# Reviewing a nanobody interface with the ribonuclease VapC

The target is VapC, a bacterial ribonuclease that serves as the toxin in VapBC toxin–antitoxin systems. Its site is a largely helical surface where hydrophobic side chains lie among polar and charged ones. The binder is a 113-residue nanobody (VHH) that meets this surface with all three CDR loops and a little of its framework.

Target sequence: MSEVVLDASALLAVFNGEPGSDRVIEALPEAVISAVNLAEVATKLQERGMPDDRIRANIEALELTVIPLEMGLAIDTGLLRAATRSAGLSLGDRACLALAGSLGATAVTTDRAWQDLDIGIAIELAR

Starting nanobody: DVQLVESGGGLVQPGGSLRLSCAASESISRFAIMAWYRQGPGEQRELVAVITVEDKTHYADSVKGRFTISRDNAKNMVYLLMSNLRPEDTAVYYCNRNGREPWGQGTQVTVSS

Here is the predicted structure of the unmutated complex.
């Protein structure tokens, strides 16, 4: 299996038991996530009422490889604004895409807005 | 390394039931995803059932309504209750955590009259 990069929506689908979680679970051995997207996941779990220590334990239990947002990735994240503006992607979404581009990996998301992007980065919609 | 030992397979008639068990060498509360997979003759391994860290469950369409995954953290066990078994359910069944190695030896389920 080729390496994949998960956005926040894909990982949240696992915690919420949503459609698309099967694809994400299948990808877990090959998956990485940007530290930016991991921060978003932690935020969303807290907003839904999960206690902080449980959030930390559950994220650690996924055994995911987390990639820091270093200078090169940070610049690439910013520079994706022009190509993704019409899709309304957040800073976190662009961090996911920048990481995927840097690794030659597929970005996995549940957000249909990513489907029509023509930006030279492979994108898969987890259903 | 975590070791997973599957048991409870056997020969059963169509319409019958079996309960598969998975004993883990480490506490299963430390894993976000526990799952059962199966591999039939000449087939690729396929996901059958999942239980997540928040006790959410997911099932392959082919087994929905017939199979139930559960976990018992105190006993360090994951279970798959299979009912109304069909010949198509014949496979080696594997327990797994987070989709990762190592895989156990599996337990054979054979549904035959």

Residues are numbered sequentially along each chain, not by an antibody scheme. All structures and binding changes here are computed predictions, not laboratory measurements. Each variant makes one replacement in the nanobody and is compared with the parent sequence, meaning the best design up to that point.

## 1. V53S

V53S puts a small polar side chain in CDR2, where Val53 rests against the target's Phe15 and Asn58. The predicted consequence is greatly weakened binding, and the parent sequence stays. The variant has no reliable pose from which to read contacts, but serine probably provides too little nonpolar surface for this spot.

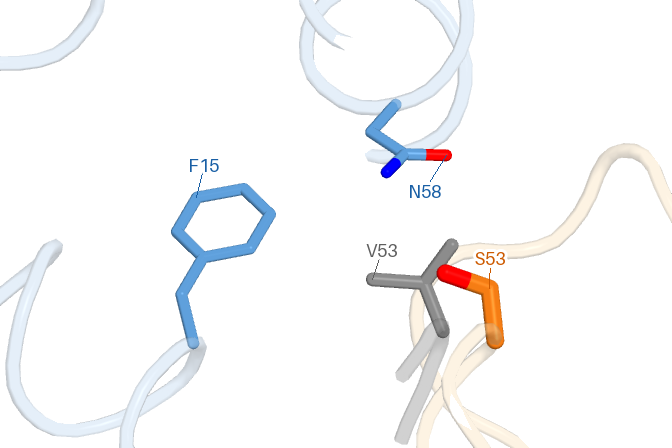
V53S laid onto the parent's pose near target Phe15 and Asn58, with the old side chain gray, the new one orange and target residues blue. The close-ups each come from a single predicted structure, whose polar contacts are dashed; only those that persist from model to model count as bonds in the text.

## 2. A32V

A32V enlarges Ala32 in CDR1, which lies against the target's Ala61 and Leu62 and shares a backbone-to-backbone hydrogen bond with Ala61. With this replacement, the predicted affinity for the target falls steeply, so alanine remains. The model cannot place the variant with confidence. Where two backbones approach this closely, there may be no room for a branched side chain.

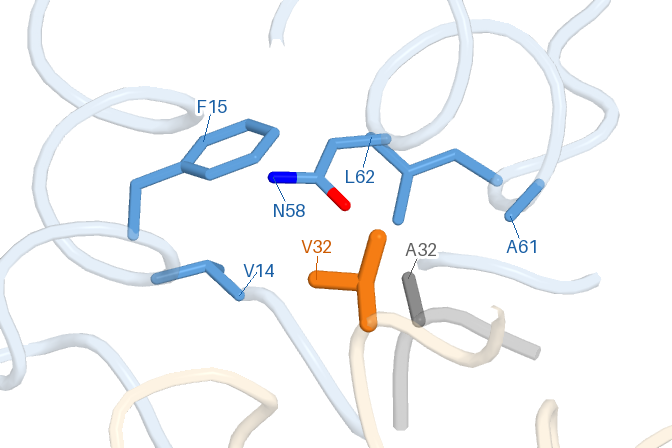
A32V with target Val14, Phe15, Asn58, Ala61 and Leu62.

## 3. A32Q

A32Q gives the same position, beside the target's Ala61 and Leu62, a long, flexible, polar side chain. The model suggests that it leaves affinity far lower than before, and it is dropped. Again no dependable pose emerges. Since valine and glutamine differ in polarity and shape, their shared problem is probably size.

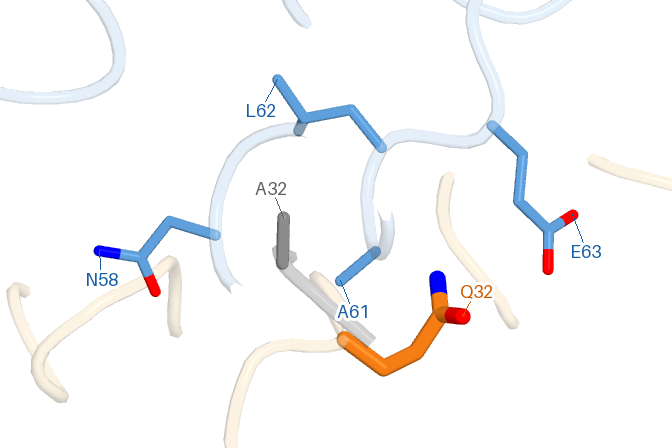
A32Q with target Asn58, Ala61, Leu62 and Glu63.

## 4. N98L

In CDR3, N98L replaces an asparagine that hydrogen-bonds to the target's Glu63 and to the backbone of its Ala61. The variant shows reduced binding in the prediction, and Asn98 is retained. Its placement is uncertain. Leucine is similar in size but has no side-chain donor or acceptor, so it likely leaves those polar groups without a partner.

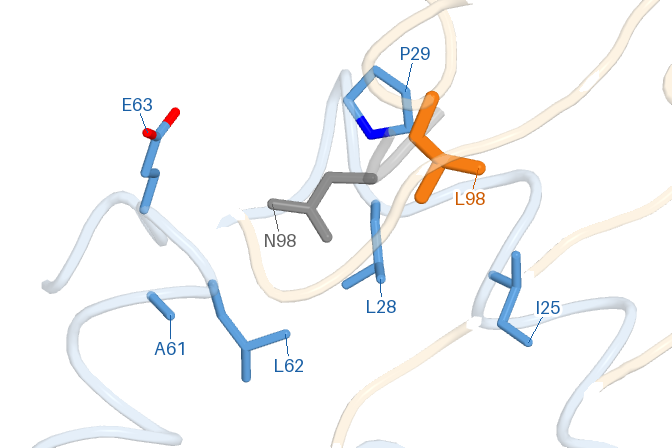
N98L with target residues including Ala61, Leu62 and Glu63.

## 5. I33Y

I33Y introduces an aromatic ring in CDR1, where Ile33 contacts the target's Val14 and Ile25. With it applied, binding is expected to be reduced, and the parent sequence stands.

Tyr33 touches the target's Ile25 and Leu28 and hydrogen-bonds to the Ile25 backbone, while the binder's Arg100 gains a bond to the backbone of target Pro29. However, the Val14 contact disappears, and framework Leu47 leaves the target's Asp22. The ring may fit less well than a compact side chain, at a cost the new bonds do not repay.

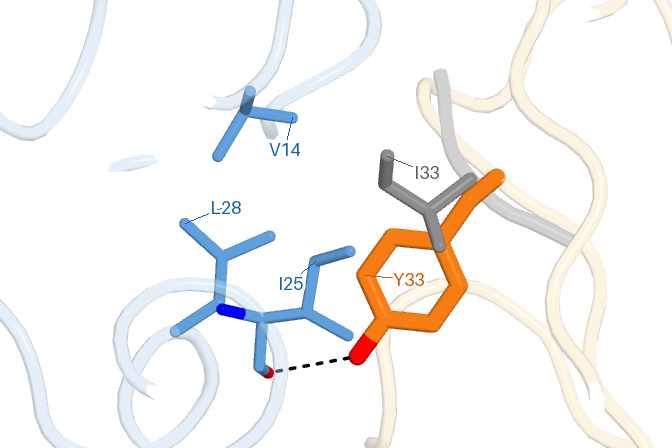
I33Y with target Val14, Ile25 and Leu28.

## 6. G99E

G99E adds an acidic side chain to CDR3 at a glycine that only grazes the target's Pro29. The computed consequence is much weaker binding, so Gly99 stays. No trustworthy pose is found. The loop may need glycine's backbone freedom, or the carboxylate may be unwelcome near the target's Glu26; this variant cannot separate the two explanations.

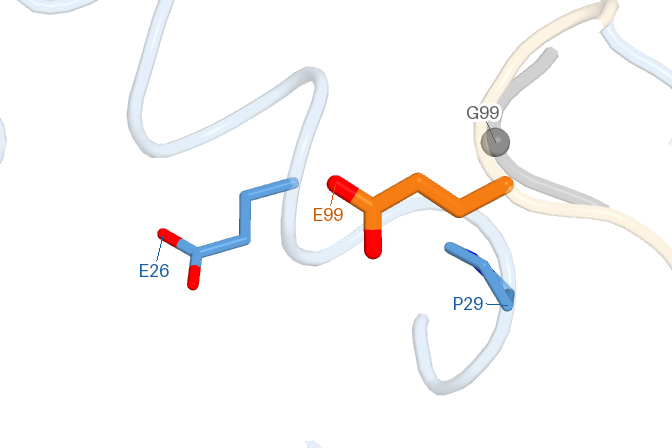
G99E laid onto the parent's pose near target Glu26 and Pro29.

## 7. K56V

K56V shortens and neutralizes Lys56 in CDR2, which makes only glancing contact with the target's Phe15, Asn16 and Gly17. With this replacement, the modelled affinity rises, and the variant becomes the parent sequence.

Val56 settles against the target's Asn16. The binder's Glu54 gains packing against target Asn58, while its His58 loses a hydrogen bond to target Ser21. A short, strand-favoring side chain may seat CDR2 better than a mobile lysine with no charged partner.

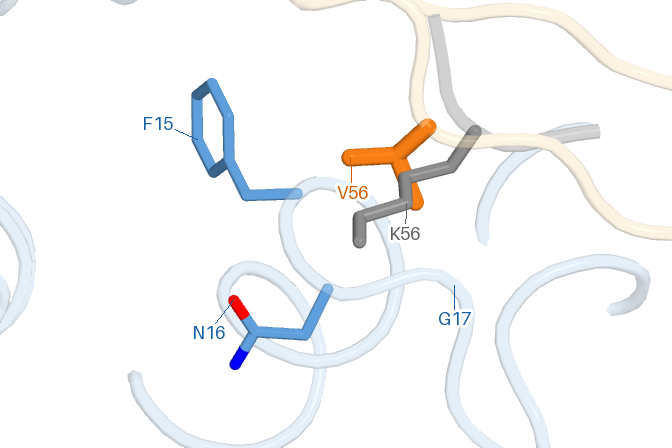
K56V with target Phe15, Asn16 and Gly17.

## 8. V53S with Val56 present

V53S is now made in the new parent, where Val53 just brushes the target's Asn58. The model suggests that it leaves affinity much lower than before, and valine is kept.

Ser53 hydrogen-bonds to the target's Asn58, and the binder's His58 engages target Gly17 and Ser21. Yet the binder loses the backbone bond from Ala32 to target Ala61, the bond from Asn98 to target Glu63, and the packing of Glu54 against target Asn58. Valine's nonpolar bulk seems to support the wider interface, even when its own contact looks minor.

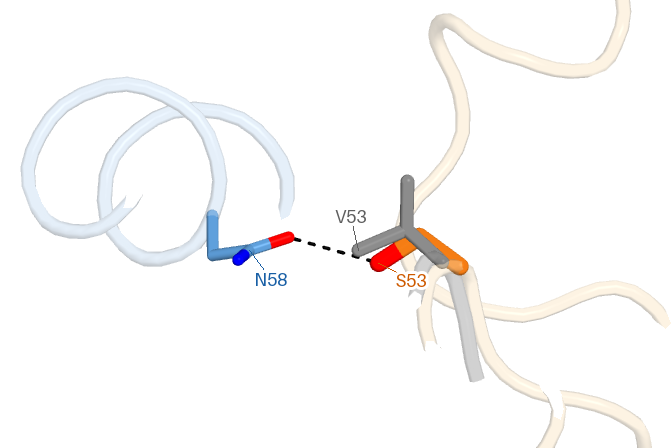
V53S with target Asn58.

## 9. R100K

R100K keeps the positive charge at this CDR3 position. Arg100 forms a salt bridge with the target's Glu63, lies against Pro29 and Glu63, and hydrogen-bonds to the backbones of Leu28, Leu62 and Glu63. The variant shows sharply reduced predicted binding and is discarded. Its pose is unreliable. Charge alone appears insufficient, probably because lysine cannot spread hydrogen bonds as arginine's broad, flat guanidinium group does.

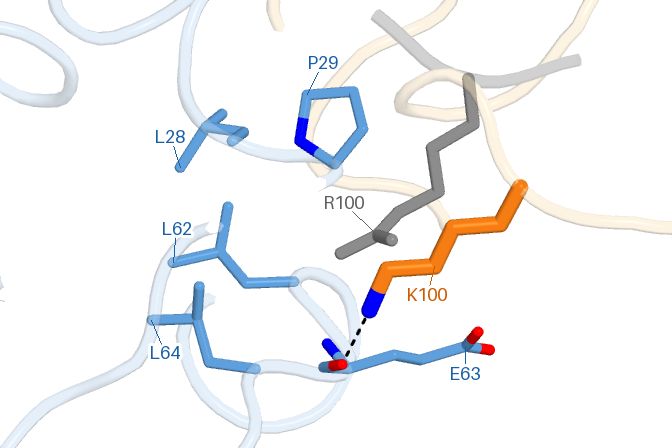
R100K with target Leu28, Pro29, Leu62, Glu63 and Leu64.

## 10. H58S

H58S removes a ring from CDR2 that sits loosely beside the target's Gly17, Ser21 and Asp22. With it applied, binding is predicted to be enhanced, and Ser58 joins Val56 in the parent sequence.

The serine only skims the target's Gly17 and Ser21, and the binder's Arg100 loses its bond to the backbone of target Leu62. These contacts do not explain the gain, though a smaller residue may be easier to accommodate here.

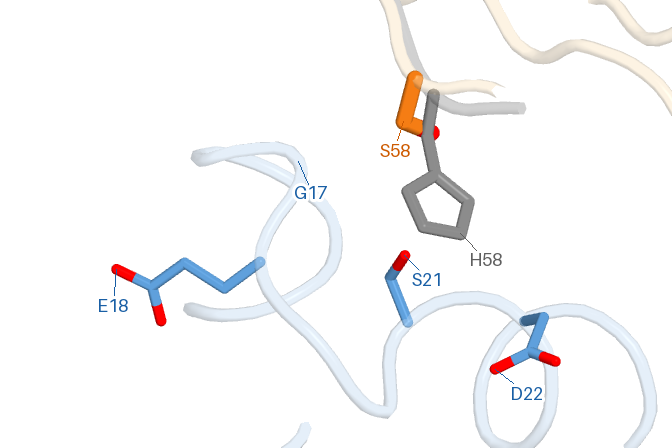
H58S with target Gly17, Glu18, Ser21 and Asp22.

## 11. V56K

V56K restores the original lysine in this parent, where Val56 lightly touches the target's Phe15, Asn16 and Gly17. The predicted consequence is weakened binding, so Val56 remains.

Lys56 keeps only a faint contact with target Phe15. The binder's Arg100 regains its bond to target Leu62, but its Glu54 no longer packs against target Asn58. Valine is thus preferred with either histidine or serine at binder position 58, perhaps because it steadies CDR2.

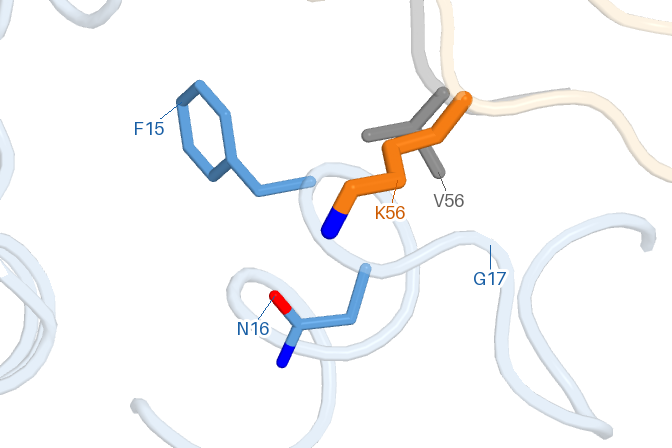
V56K with target Phe15, Asn16 and Gly17.

## 12. I33V

I33V trims one carbon from Ile33, which in this parent leans on the target's Ile25. With this replacement, the computed affinity stays about where it was, and the parent is unchanged. Val33 keeps the same contact. Both residues branch at the beta carbon, and that compact shape may be all the position needs.

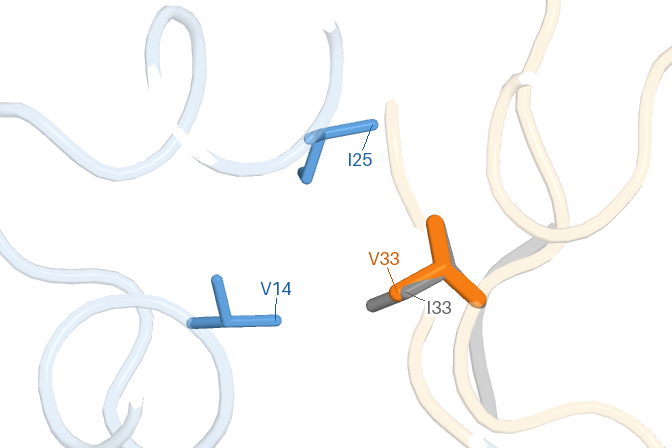
I33V with target Val14 and Ile25.

## 13. V50I

V50I adds one carbon to Val50 in CDR2, another neighbor of the target's Ile25. The model suggests that it leaves affinity far lower than before, and Val50 is retained.

Ile50 still contacts the target's Ile25. The binder's Arg100 recovers its bond to target Leu62, while its Glu54 loses packing against target Asn58. Such modest changes hardly account for so large a drop, although the extra carbon may crowd a snug fit.

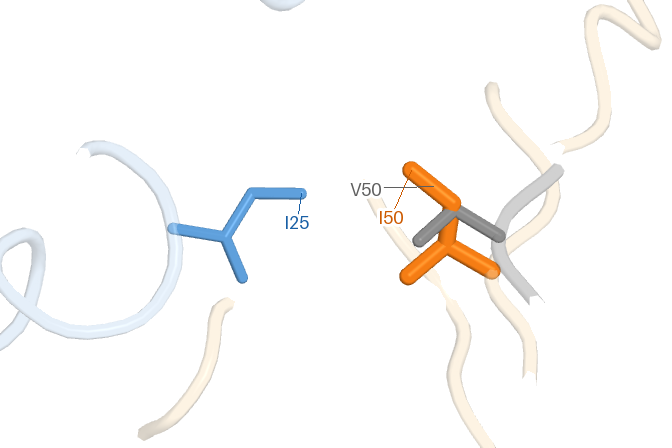
V50I with target Ile25.

## 14. R30K

R30K exchanges one basic residue for another in CDR1, where Arg30 is only marginally in contact with the target's Ala61. The variant shows essentially unchanged binding in the model, and the parent keeps arginine. Lys30 is just as peripheral. The exchange is probably tolerated because, unlike Arg100, this arginine holds no hydrogen-bond network with the target.

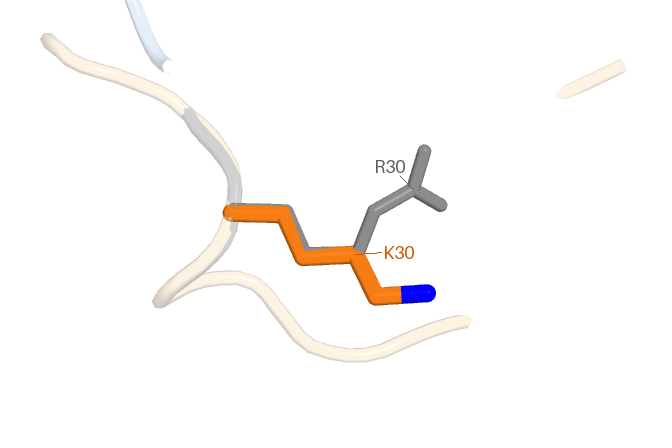
R30K, with no target residue close enough to be drawn.

## 15. E54F

E54F swaps an acid for an aromatic ring in CDR2. The binder's Glu54 forms a salt bridge with the target's Arg54, hydrogen-bonds to its Asn58, and rests against Met50 and Asn58. With the replacement applied, binding is predicted to be greatly enhanced, and this variant becomes the parent sequence.

The pose shifts, and Phe54 nestles among the target's Phe15, Leu45, Arg48 and Met50. CDR1 moves too: Ser29 gains a backbone hydrogen bond to target Asn58, and Phe31 meets target Ala61. The binder's Ala32 gives up its packing and backbone bond in the target's Ala61–Leu62 region and now contacts target Phe15. Burying a ring in this largely hydrophobic pocket probably gains more than the old salt bridge did, since charged groups must shed water to pair.

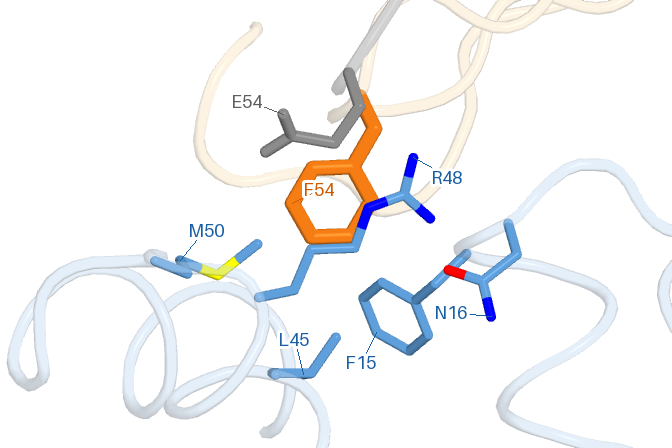
E54F with target Phe15, Asn16, Leu45, Arg48 and Met50, the old binder laid onto the new pose.

## 16. T52I

T52I alters a CDR2 threonine that lies against the target's Phe15 and hydrogen-bonds to its backbone. The modelled consequence is severely weakened binding, and Thr52 stays. The variant cannot be positioned reliably. Isoleucine both lacks the hydroxyl and adds bulk, and either could be responsible.

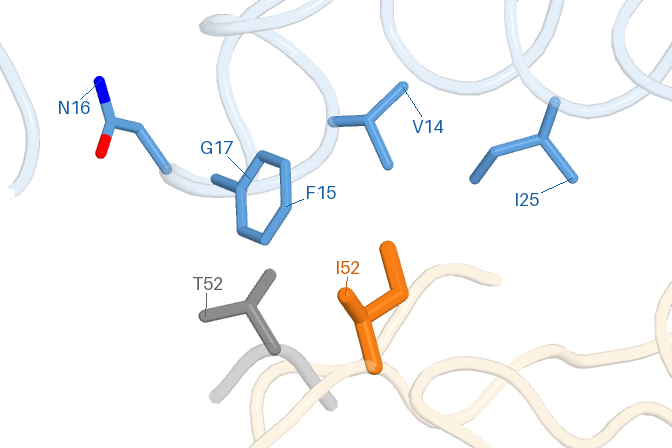
T52I with target Val14, Phe15, Asn16, Gly17 and Ile25.

## 17. R30Y

R30Y places a ring at Arg30, which now skirts the target's Ala57, Asn58 and Ala61. With this replacement, the predicted affinity holds roughly steady, and the parent is kept. Tyr30 does lie against the target's Arg54 and Ala57, but to no evident benefit. Together with the lysine result, this suggests a permissive position on the rim.

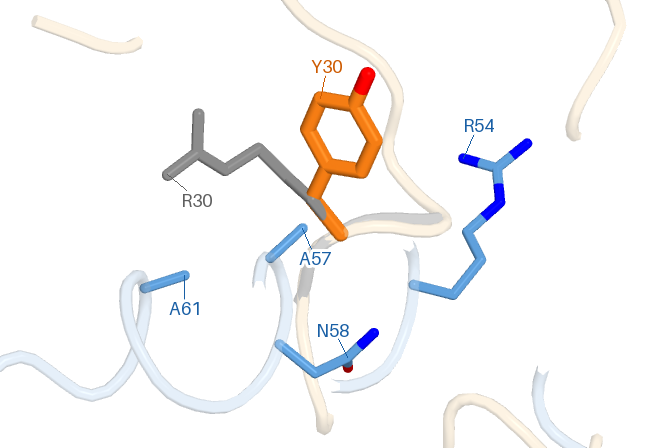
R30Y with target Arg54, Ala57, Asn58 and Ala61.

## 18. I33L

I33L moves the branch point of Ile33, which in the shifted pose contacts the target's Val14 and Ile25. The model suggests that it leaves affinity lower than before, so isoleucine remains.

Leu33 touches target Ile25 but misses Val14. With valine tolerated earlier and tyrosine disfavored, the position seems to prefer beta-branching over hydrophobic bulk alone.

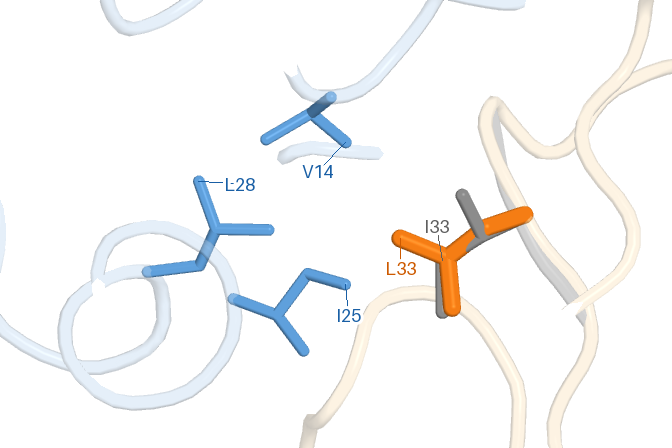
I33L with target Val14, Ile25 and Leu28.

## 19. T52V

T52V keeps threonine's shape but substitutes a methyl for its hydroxyl, at the residue that touches the target's Phe15 and bonds to its backbone. The variant shows heavily reduced predicted binding and is not adopted. It has no convincing pose. Because valine adds almost no bulk, the missing hydrogen bond is the likeliest cause, both here and with isoleucine.

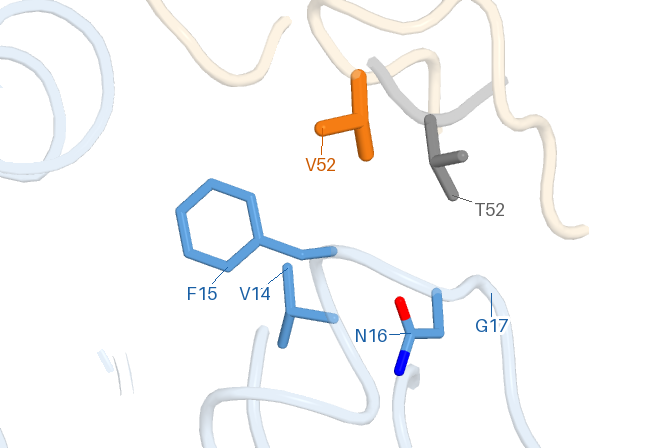
T52V with target Val14, Phe15, Asn16 and Gly17.

## The resulting design

The best design combines K56V, H58S and E54F, all in CDR2. Its interface is modelled with confidence, and it is predicted to bind far better than the starting nanobody.

Final nanobody: DVQLVESGGGLVQPGGSLRLSCAASESISRFAIMAWYRQGPGEQRELVAVITVFDVTSYADSVKGRFTISRDNAKNMVYLLMSNLRPEDTAVYYCNRNGREPWGQGTQVTVSS

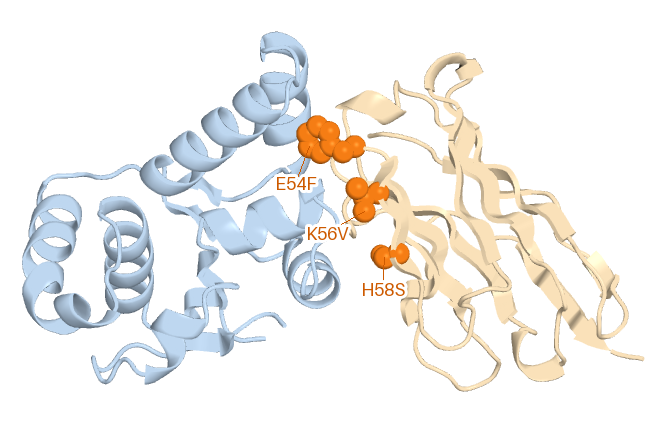
The whole final complex, with the target pale blue, the binder pale orange and the side chains that differ from the start as orange spheres.

## What the predictions favor against VapC

The predictions favor an aromatic residue at binder position 54, filling the pocket formed by the target's Phe15, Leu45, Arg48 and Met50; phenylalanine is the only ring tried there. Target Phe15 is also surrounded by the binder's Ala32, Thr52 and Val53. Position 52 appears to need its hydroxyl, and position 53 prefers valine to serine. Beside the target's Asn16 and Gly17, short side chains do better, with valine at binder position 56 and serine at 58.

Against the target's Ile25, compact beta-branched residues are favored: isoleucine or valine at binder position 33, and valine at 50. Around the target's Glu63 and the nearby backbone, the preference is for precise polar contacts from the binder's Asn98 and Arg100. Its Arg97 also forms a salt bridge there but is untested. Binder position 30 accepts arginine, lysine or tyrosine about equally.

The predictions argue against enlarging the binder's Ala32 or Val50, putting glutamate at Gly99, or substituting lysine for Arg100, though these findings all precede the shift in pose. They also disfavor nonpolar replacements for Thr52 and Asn98, and leucine or tyrosine at position 33. Overall, this surface is expected to reward a filled hydrophobic pocket and intact hydrogen bonds to its backbone more than added contacts at the rim.